Designing a minibinder against ribosomal protein L27

The target is 60S ribosomal protein L27 from flowering plants (Mesangiospermae), a component of the large ribosomal subunit.

Target sequence: MVKFLKQNKAVVVLQGRFAGRKAVIVRSFDDGTRDRPYGHCLVAGIAKYPKKVIRKDSAKKTAKKSRVKAFIKLVNYNHLMPTRYTLDVDLKDVVTVDALQSRDKKVTAAKETKARFEERFKTGKNRWFFTKLRF

The starting design is a helical minibinder of 66 residues: DKVEKLFKKLSKKDKKSQLKIMKKFARKQKDPEIKEYKKRAVKAFKKNKDEVAQQILYAFIEFVLA

Computed backbone of the complex, before any changes:
């Protein structure tokens, strides 16, 4: 069985507030759940992209430009476009369905997700994921 | 990179031309699951404007060339 919407797959959200935004699949629910009886994914994505960092920038300026804002959402398969990229940032322990049950849990999970995305961005890896398409 | 080249070529065209090309890729697709992803992208591209539509086009091209 070939499956384009797997854990660690980078996707683009197609509908809603975050349409056009890049996200990574943390968990897939192919058979759905009681509350959502359709294929859907738990995704973590980029709400606000980091700025371009150059070699001249001070450590303070680099840290400021490296800030990322993350979102966490359950998204219907119909609203996800798979990409050729993967992102192996470990989010399973932080981004869970339970984390979406209350605002406090959601804020906490988003803060940790932000931290992990920022750490990955600072390594220079996965630049495609952290780059907003410009036109 | 093949993705970037195709995106730059298509991004020069107007939205109607981009949509026509996207629809052609979906019509020619034989695998029903892959065809459905292409159709979803076409619908989302048509529904959205400007920057969002172009981000969806980029994602579509990556999907087609994968």
């Amino acid at each position: 069985m070939v499956k384009f919407l797997k854990q660690n797959k980078a996707v683009v959200v197609l509908q809603g507030r975050f349409a056009g935004r890049k996200a990574v699949i943390v968990r897939s629910f192919d058979d759905g759940t009681r509350d959502r009886p359709y294929g859907h994914c738990l995704v973590a994505g980029i709400a606000k992209y980091p700025k371009k960092v150059i070699r001249k920038d001070s450590a303070k300026k680099t840290a400021k430009k490296s800030r990322v804002k993350a979102f966490i959402k359950l998204v219907n398969y119909n609203h996800l476009m798979p990409t050729r990229y993967t992102l192996d940032v470990d989010l399973k322990d932080v981004v869970t369905v339970d984390a979406l049950q209350s605002r406090d849990k959601k804020v906490t999970a988003a803060k940790e997700t932000k931290a992990r995305f920022e750490e990955r961005f600072k390594t220079g890896k996965n630049r495609w994921f952290f780059t907003k398409l410009r036109f | 990179d093949k993705v970037e080249k195709l995106f730059k070529k298509l991004s020069k065209k107007d939205k109607k031309s981009q949509l026509k090309i996207m629809k052609k890729f979906a019509r020619k697709q034989k695998d029903p699951e892959i065809k459905e992803y292409k159709k979803r992208a076409v619908k989302a591209f048509k529904k959205n404007k400007d920057e969002v539509a172009q981000q969806i086009l980029y994602a579509f091209i990556e999907f087609v060339l994968a």

The site on the target spans strands and loops. Strand residues V12, M81 and P82 and loop residues F4, L5, L14, L133 and F135 offer nonpolar surface, while K3, R84 and K132 supply positive charge. The binder meets them mainly with its third and fourth helices. All structures and outcomes described here are computed predictions, and none has been tested by experiment. Each trial mutates the current lead, which is initially the starting design.

Should Y37F be made in the binder's third helix, recognition of the target is predicted to continue essentially unaltered. Tyrosine lies against target F4, L5 and P82, and phenylalanine keeps these partners while adding M1. The hydroxyl therefore appears dispensable, but removing it brings no advantage, and the mutation is not kept.

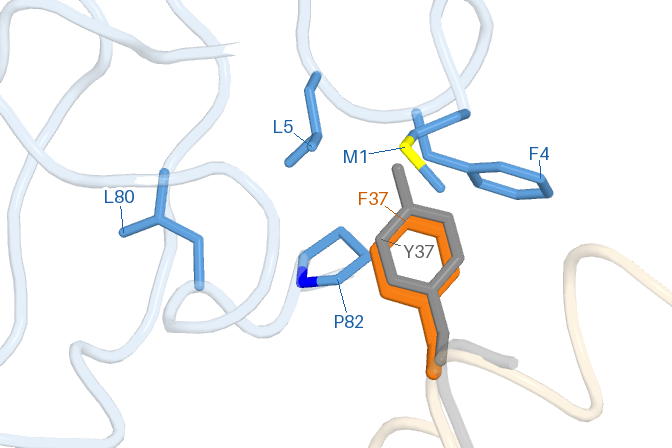
Y37F beside target M1, F4, L5, L80 and P82, with the old side chain in gray, the new one in orange and target residues in blue. Here and below, any dashes link polar atoms that lie close in one sampled model; the text goes by what most predictions agree on, which may be fewer bonds.

I34L, in the same helix: no appreciable change in predicted binding. Isoleucine and leucine both rest on target F4, whose ring seems indifferent to where the aliphatic side chain branches. The current lead stands.

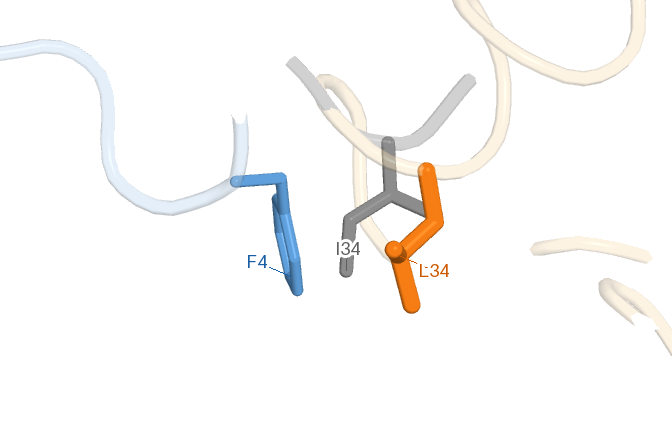
I34L beside target F4.

Introduce I34V, I56A and F63L, and the result is a decline in predicted binding. Binder V34 still meets target F4. In the fourth helix, A56 only grazes target L14, which isoleucine covered, and L63 trades target M81 and P82 for F4. Binder D31 gains a salt bridge to target K3, while binder R40 loses its hydrogen bond to target N78. Reduced nonpolar bulk is a plausible cause, though no single mutation can be blamed. All are discarded.

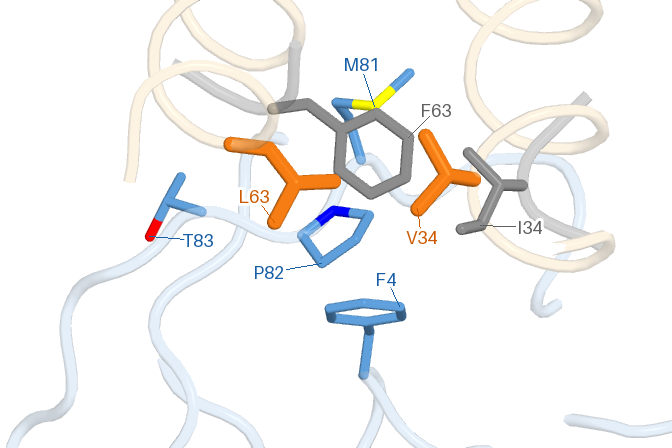
F63L and I34V with target F4, M81, P82 and T83.

Should R40W and A59E be made together, recognition is expected to deteriorate. Binder R40, in the third helix, hydrogen-bonds to target N78 and the backbone of Y77; tryptophan replaces these bonds with broad contact across target M1, N78, L80, M81 and P82. In the fourth helix, A59 lies against target V12, and glutamate extends to M81, T83 and W128 as well. The salt bridge from binder E51 to target K132 also disappears. Placing a carboxylate in largely nonpolar surroundings may cost more than the added packing returns. The pair is dropped.

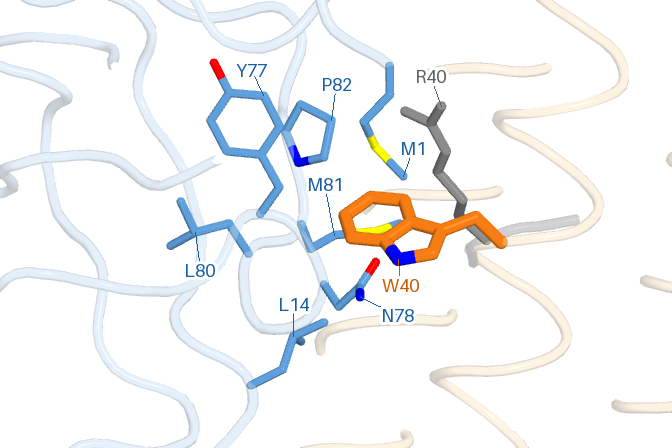
R40W, with the old binder laid onto the new pose, among target residues including Y77, N78, M81 and P82.

Y37H, Q55H and Y58S: no real change in modelled binding. Binder H37 retains target L5 and P82 but loses F4. In the fourth helix, H55 keeps the glutamine's contact with target L133, hydrogen-bonds to its backbone and reaches G20 and K132, while the much smaller S58 still touches L133 as tyrosine did. Gains and losses may cancel, and the current lead remains.

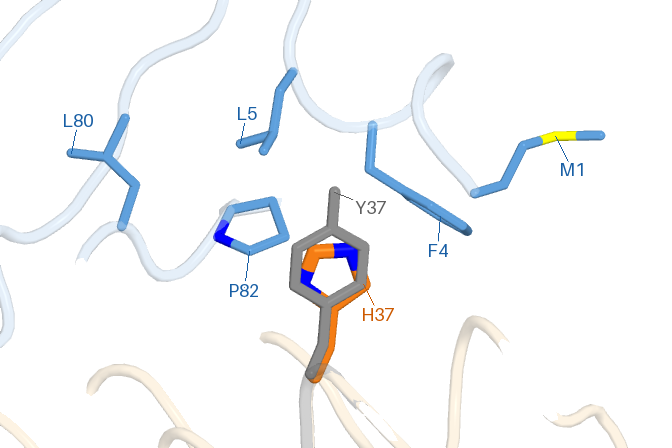
Y37H near target M1, F4, L5, L80 and P82.

Introduce K38M in the third helix, and what follows is an improvement in predicted binding. Neither lysine nor methionine makes lasting contact with the target here, and binder F60 actually loosens from target M81, so the contacts do not explain the gain. An effect on the binder's own helix is possible. The K38M design becomes the current lead.

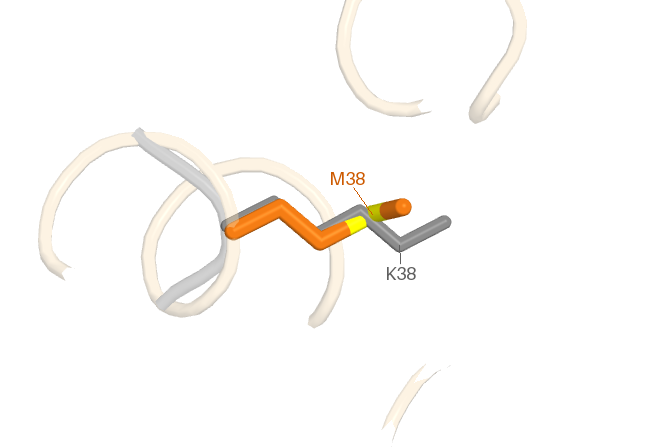
K38M, with no target residue close enough to be drawn.

Should E62N and F63N be made in the fourth helix, predicted recognition will deteriorate sharply. In the current lead, E62 forms a salt bridge with target R84, hydrogen-bonds to Y85 and lies against W128, whereas asparagine merely brushes R84 and Y85. Binder F63 covers target F4, M81 and P82; its replacement keeps M81 and hydrogen-bonds to the P82 backbone. Losing a charge pair and an aromatic surface together probably accounts for the decline, in unknown shares. Neither mutation is retained.

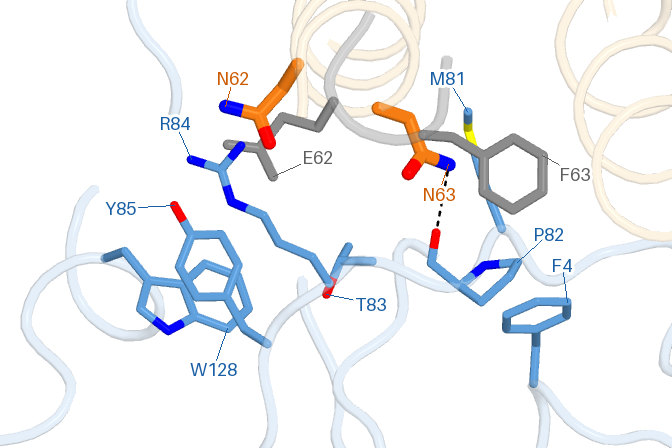
E62N and F63N with target F4, M81, P82, R84, Y85 and W128.

Y37K, F60M and F63L: a far worse binder, by prediction. Binder K37 still reaches target F4 and P82 but loses L5, and L63 keeps only target M81. Binder M60 sits more firmly on M81 than phenylalanine did, without rescuing the set. Since other rings were tolerated at position 37, a flexible cation in this nonpolar patch is a reasonable suspect, although its effect is not isolated. The current lead is unchanged.

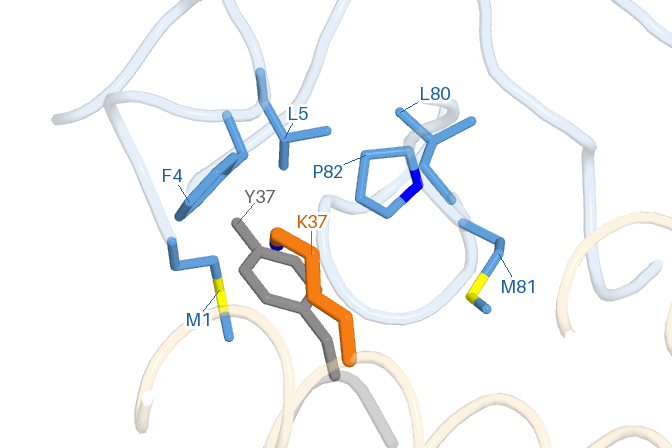
Y37K among target M1, F4, L5, L80, M81 and P82.

Introduce D1N and E51L, and there is no notable shift in computed binding. The binder's first residue gives up a salt bridge to target R84. Position 51, in the fourth helix, gives up another to target K132, and the leucine only skims L133 and F135. These charge pairs seem to contribute little, as is common when water competes for the charges. The mutations are not kept.

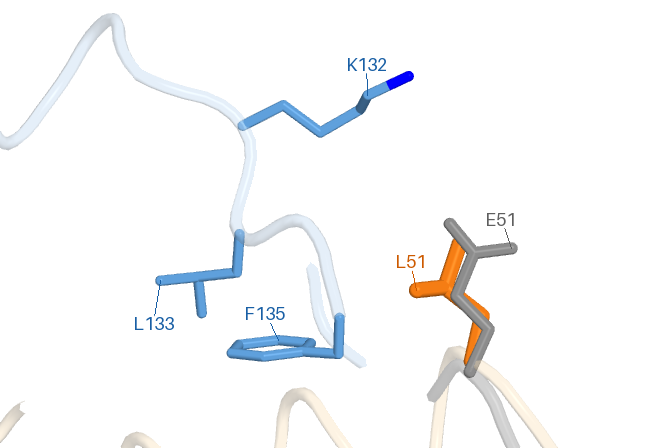
E51L near target K132, L133 and F135.

Should E33Y, Q54M and Y58K be made, recognition is predicted to deteriorate. Binder position 33, in the third helix, moves from target F4 to M1, while M54 and K58 preserve the earlier contacts with target F135 and L133, respectively. Further along, binder E62 loses its hydrogen bond to target Y85, and binder F63 leaves target F4. Poorer coverage of F4 may matter, as may a new lysine near the target's basic tail. The set is discarded.

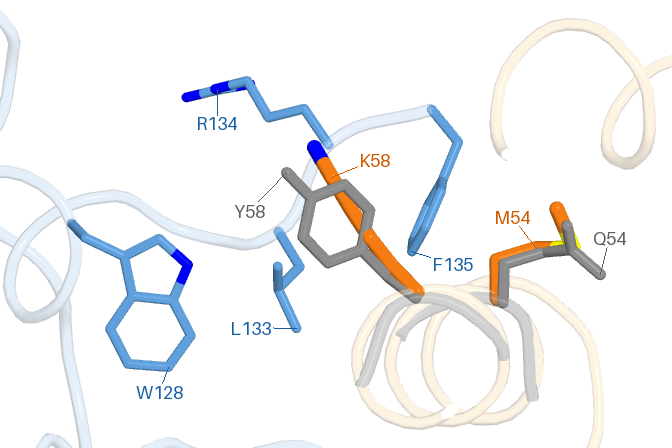
Y58K and Q54M with target W128, L133, R134 and F135.

E33D with A66V: a worse binder in the prediction. The shorter D33 no longer reaches target F4 and scarcely meets M1. At the binder's end, valine settles against target R84, which alanine hardly touched, and binder E36 and Y37 gain contacts with target M1. A decline again accompanies the departure of position 33 from F4, suggesting, without proving, that glutamate's reach is useful. The current lead stands.

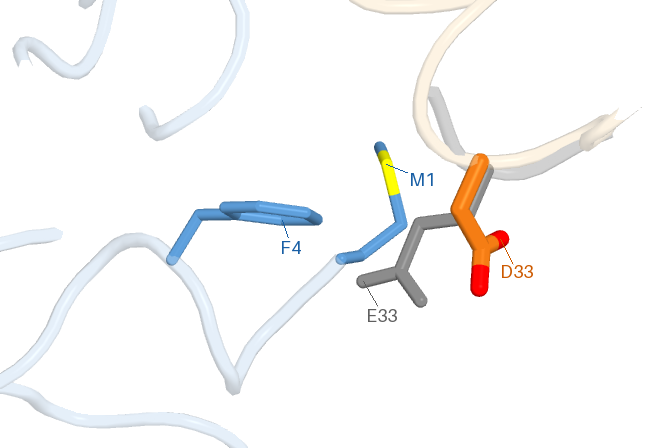
E33D beside target M1 and F4.

Introduce R40N and E62D, and the result is an improvement in modelled binding. Binder N40 stays against target N78 without the arginine's hydrogen bonds. Binder D62 keeps the salt bridge to target R84 while releasing Y85 and W128. Elsewhere, binder D31 pairs with target K3, and binder E33 gains target V2 and a hydrogen bond to the K3 backbone. The shorter side chains may permit a better seating, and removing an arginine may suit this basic target, but their effects cannot be separated. Both join K38M in the current lead.

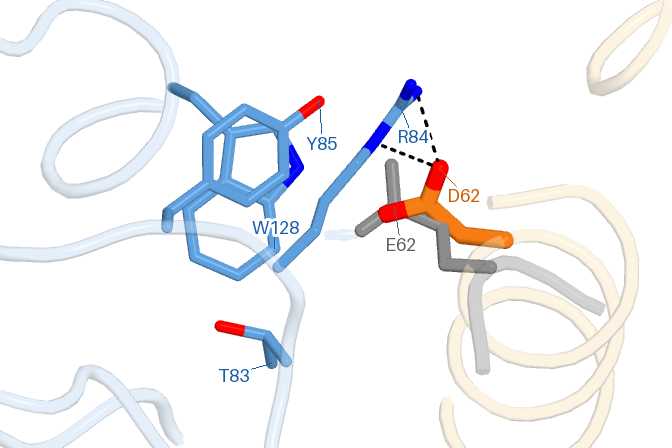
E62D with target T83, R84, Y85 and W128.

Should A44W be made in the third helix, recognition is expected to deteriorate. Alanine fits against target L14. Tryptophan keeps that contact and adds target Q15, H79 and a hydrogen bond to the N78 backbone, but binder E33 loses target V2. The large ring may disturb a close fit despite touching more of the target. Alanine stays.

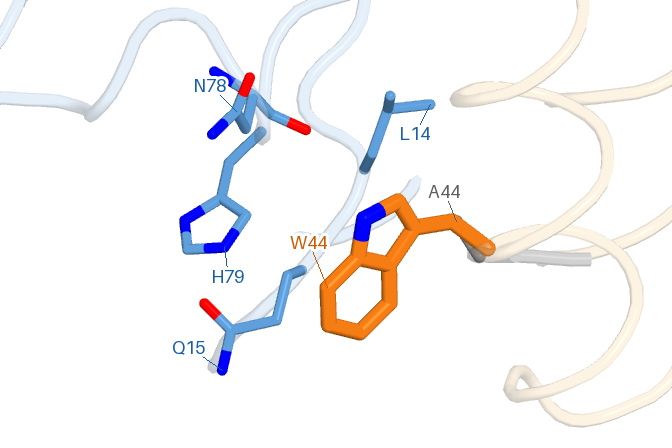
A44W among target L14, Q15, N78 and H79.

E4M with F63V: little change in predicted binding. In the binder's first helix, methionine exchanges a salt bridge with target R134 for a glancing contact with L133. Binder V63 holds target M81 but not P82. In this background, then, a ring at position 63 does not appear essential. The current lead is retained.

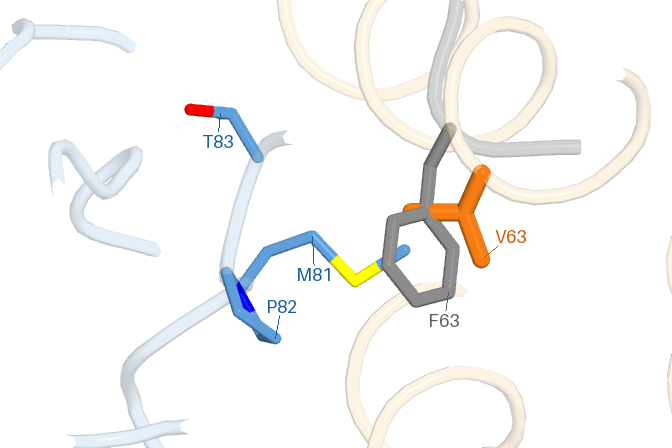
F63V beside target M81, P82 and T83.

Introduce E36M, N48Q and F63Y, and predicted binding improves. Binder position 36 goes from faint contact with target N78 to no persistent contact. In the loop before the fourth helix, Q48 hydrogen-bonds to the backbone of target L14, a residue the shorter asparagine hardly reached. Binder Y63 lies over target P82 and T83 instead of M81 and P82, while binder M38 now meets M81 and binder D31 meets target F4. The new bond and the rearranged packing could both contribute. All three mutations enter the current lead.

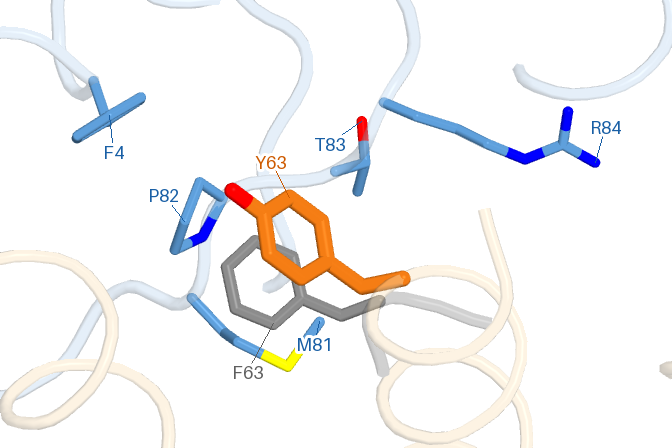
F63Y with target F4, M81, P82, T83 and R84.

Should I34L and Y58K be made, computed recognition will deteriorate. Binder L34 keeps target F4, and K58 keeps target L133 while adding a hydrogen bond to the R134 backbone. However, binder M38 and D62 lose their packing against target M81 and R84, respectively. I34L alone was neutral in the starting design, so suspicion falls on the lysine. Because serine was tolerated at position 58, positive charge is a likelier cause than loss of the ring. The pair is dropped.

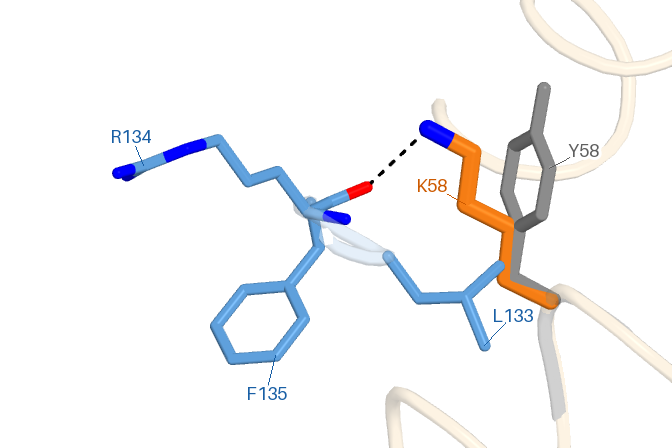
Y58K near target L133, R134 and F135.

Y37F with A66Q: no clear change in expected binding. Binder F37 keeps target F4, L5 and P82 and adds V2, while the terminal glutamine rests on target R84 as alanine does in the current lead. Binder E33 loses a hydrogen bond to the target F4 backbone. The hydroxyl again seems optional, and neither mutation is adopted.

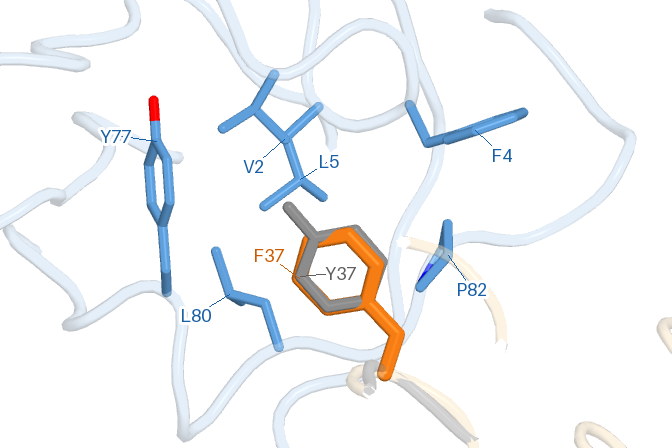
Y37F among target V2, F4, L5, Y77, L80 and P82.

Introduce S11A in the first helix, and there is no real shift in predicted binding. Neither side chain engages the target steadily, which is consistent with the neutral result. The current lead keeps serine.

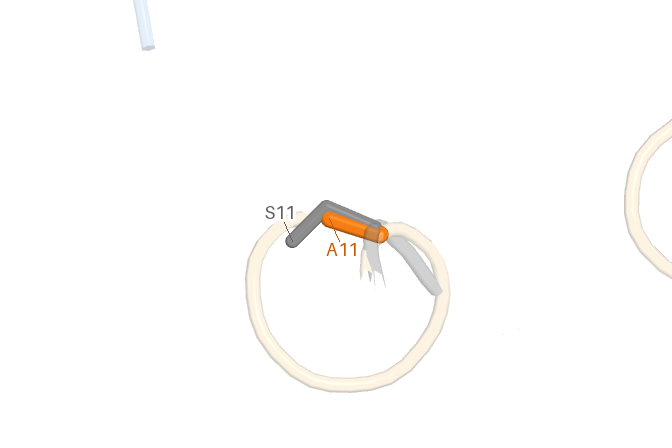
S11A, with no target residue near enough to be shown.

Should K39E be made in the third helix, recognition is predicted to continue much as before. Neither residue has a stable partner on the target, and reversing a charge here evidently offers little even against a basic protein. The mutation is not kept.

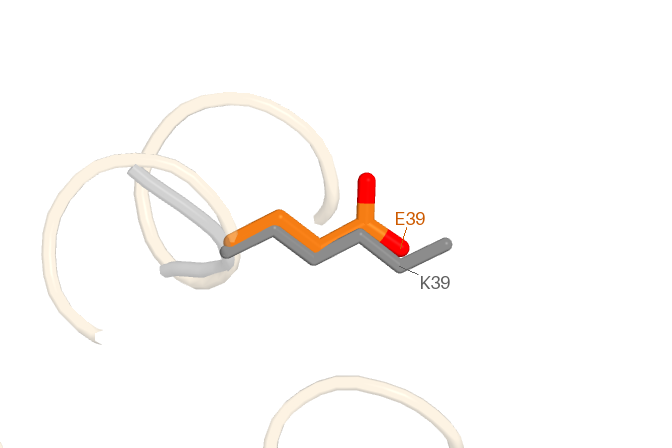
K39E, with no target residue within drawing range.

The best design overall carries E36M, K38M, R40N, N48Q, E62D and F63Y. It is predicted to bind far better than the starting design, and its interface is modelled with confidence.

Final sequence: DKVEKLFKKLSKKDKKSQLKIMKKFARKQKDPEIKMYMKNAVKAFKKQKDEVAQQILYAFIDYVLA

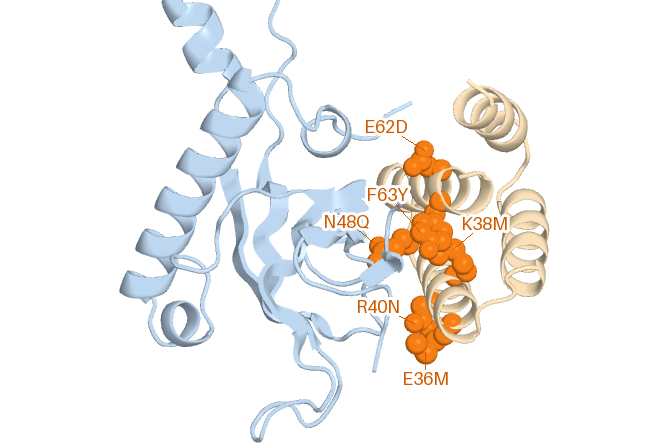
The whole final complex, with the target in pale blue, the binder in pale orange and side chains that differ from the start as orange spheres.

The predictions favor a binder that covers the target's nonpolar surface with well-matched side chains: an aliphatic residue at 34 against target F4, a ring at 37 against target L5 and P82, and a small residue at 44 with a larger aliphatic one at 56 against target L14. Methionine at 38, which ends up on target M81, is the only mutation to help on its own. Tyrosine at 63, over target P82 and T83, belongs to the best combination, though valine is tolerated there in one pairing.

Around this core, the favored design places D31 by target K3, E33 along the backbone of target K3 and F4, N40 on target N78, Q48 at the target L14 backbone and an acid at 62 against target R84. The predictions disfavor tryptophan at 44. With less certainty, since the mutations came in groups, they also disfavor lysine at 37 or 58, tyrosine or aspartate at 33, alanine at 56, tryptophan at 40 with glutamate at 59, and paired asparagines at 62 and 63.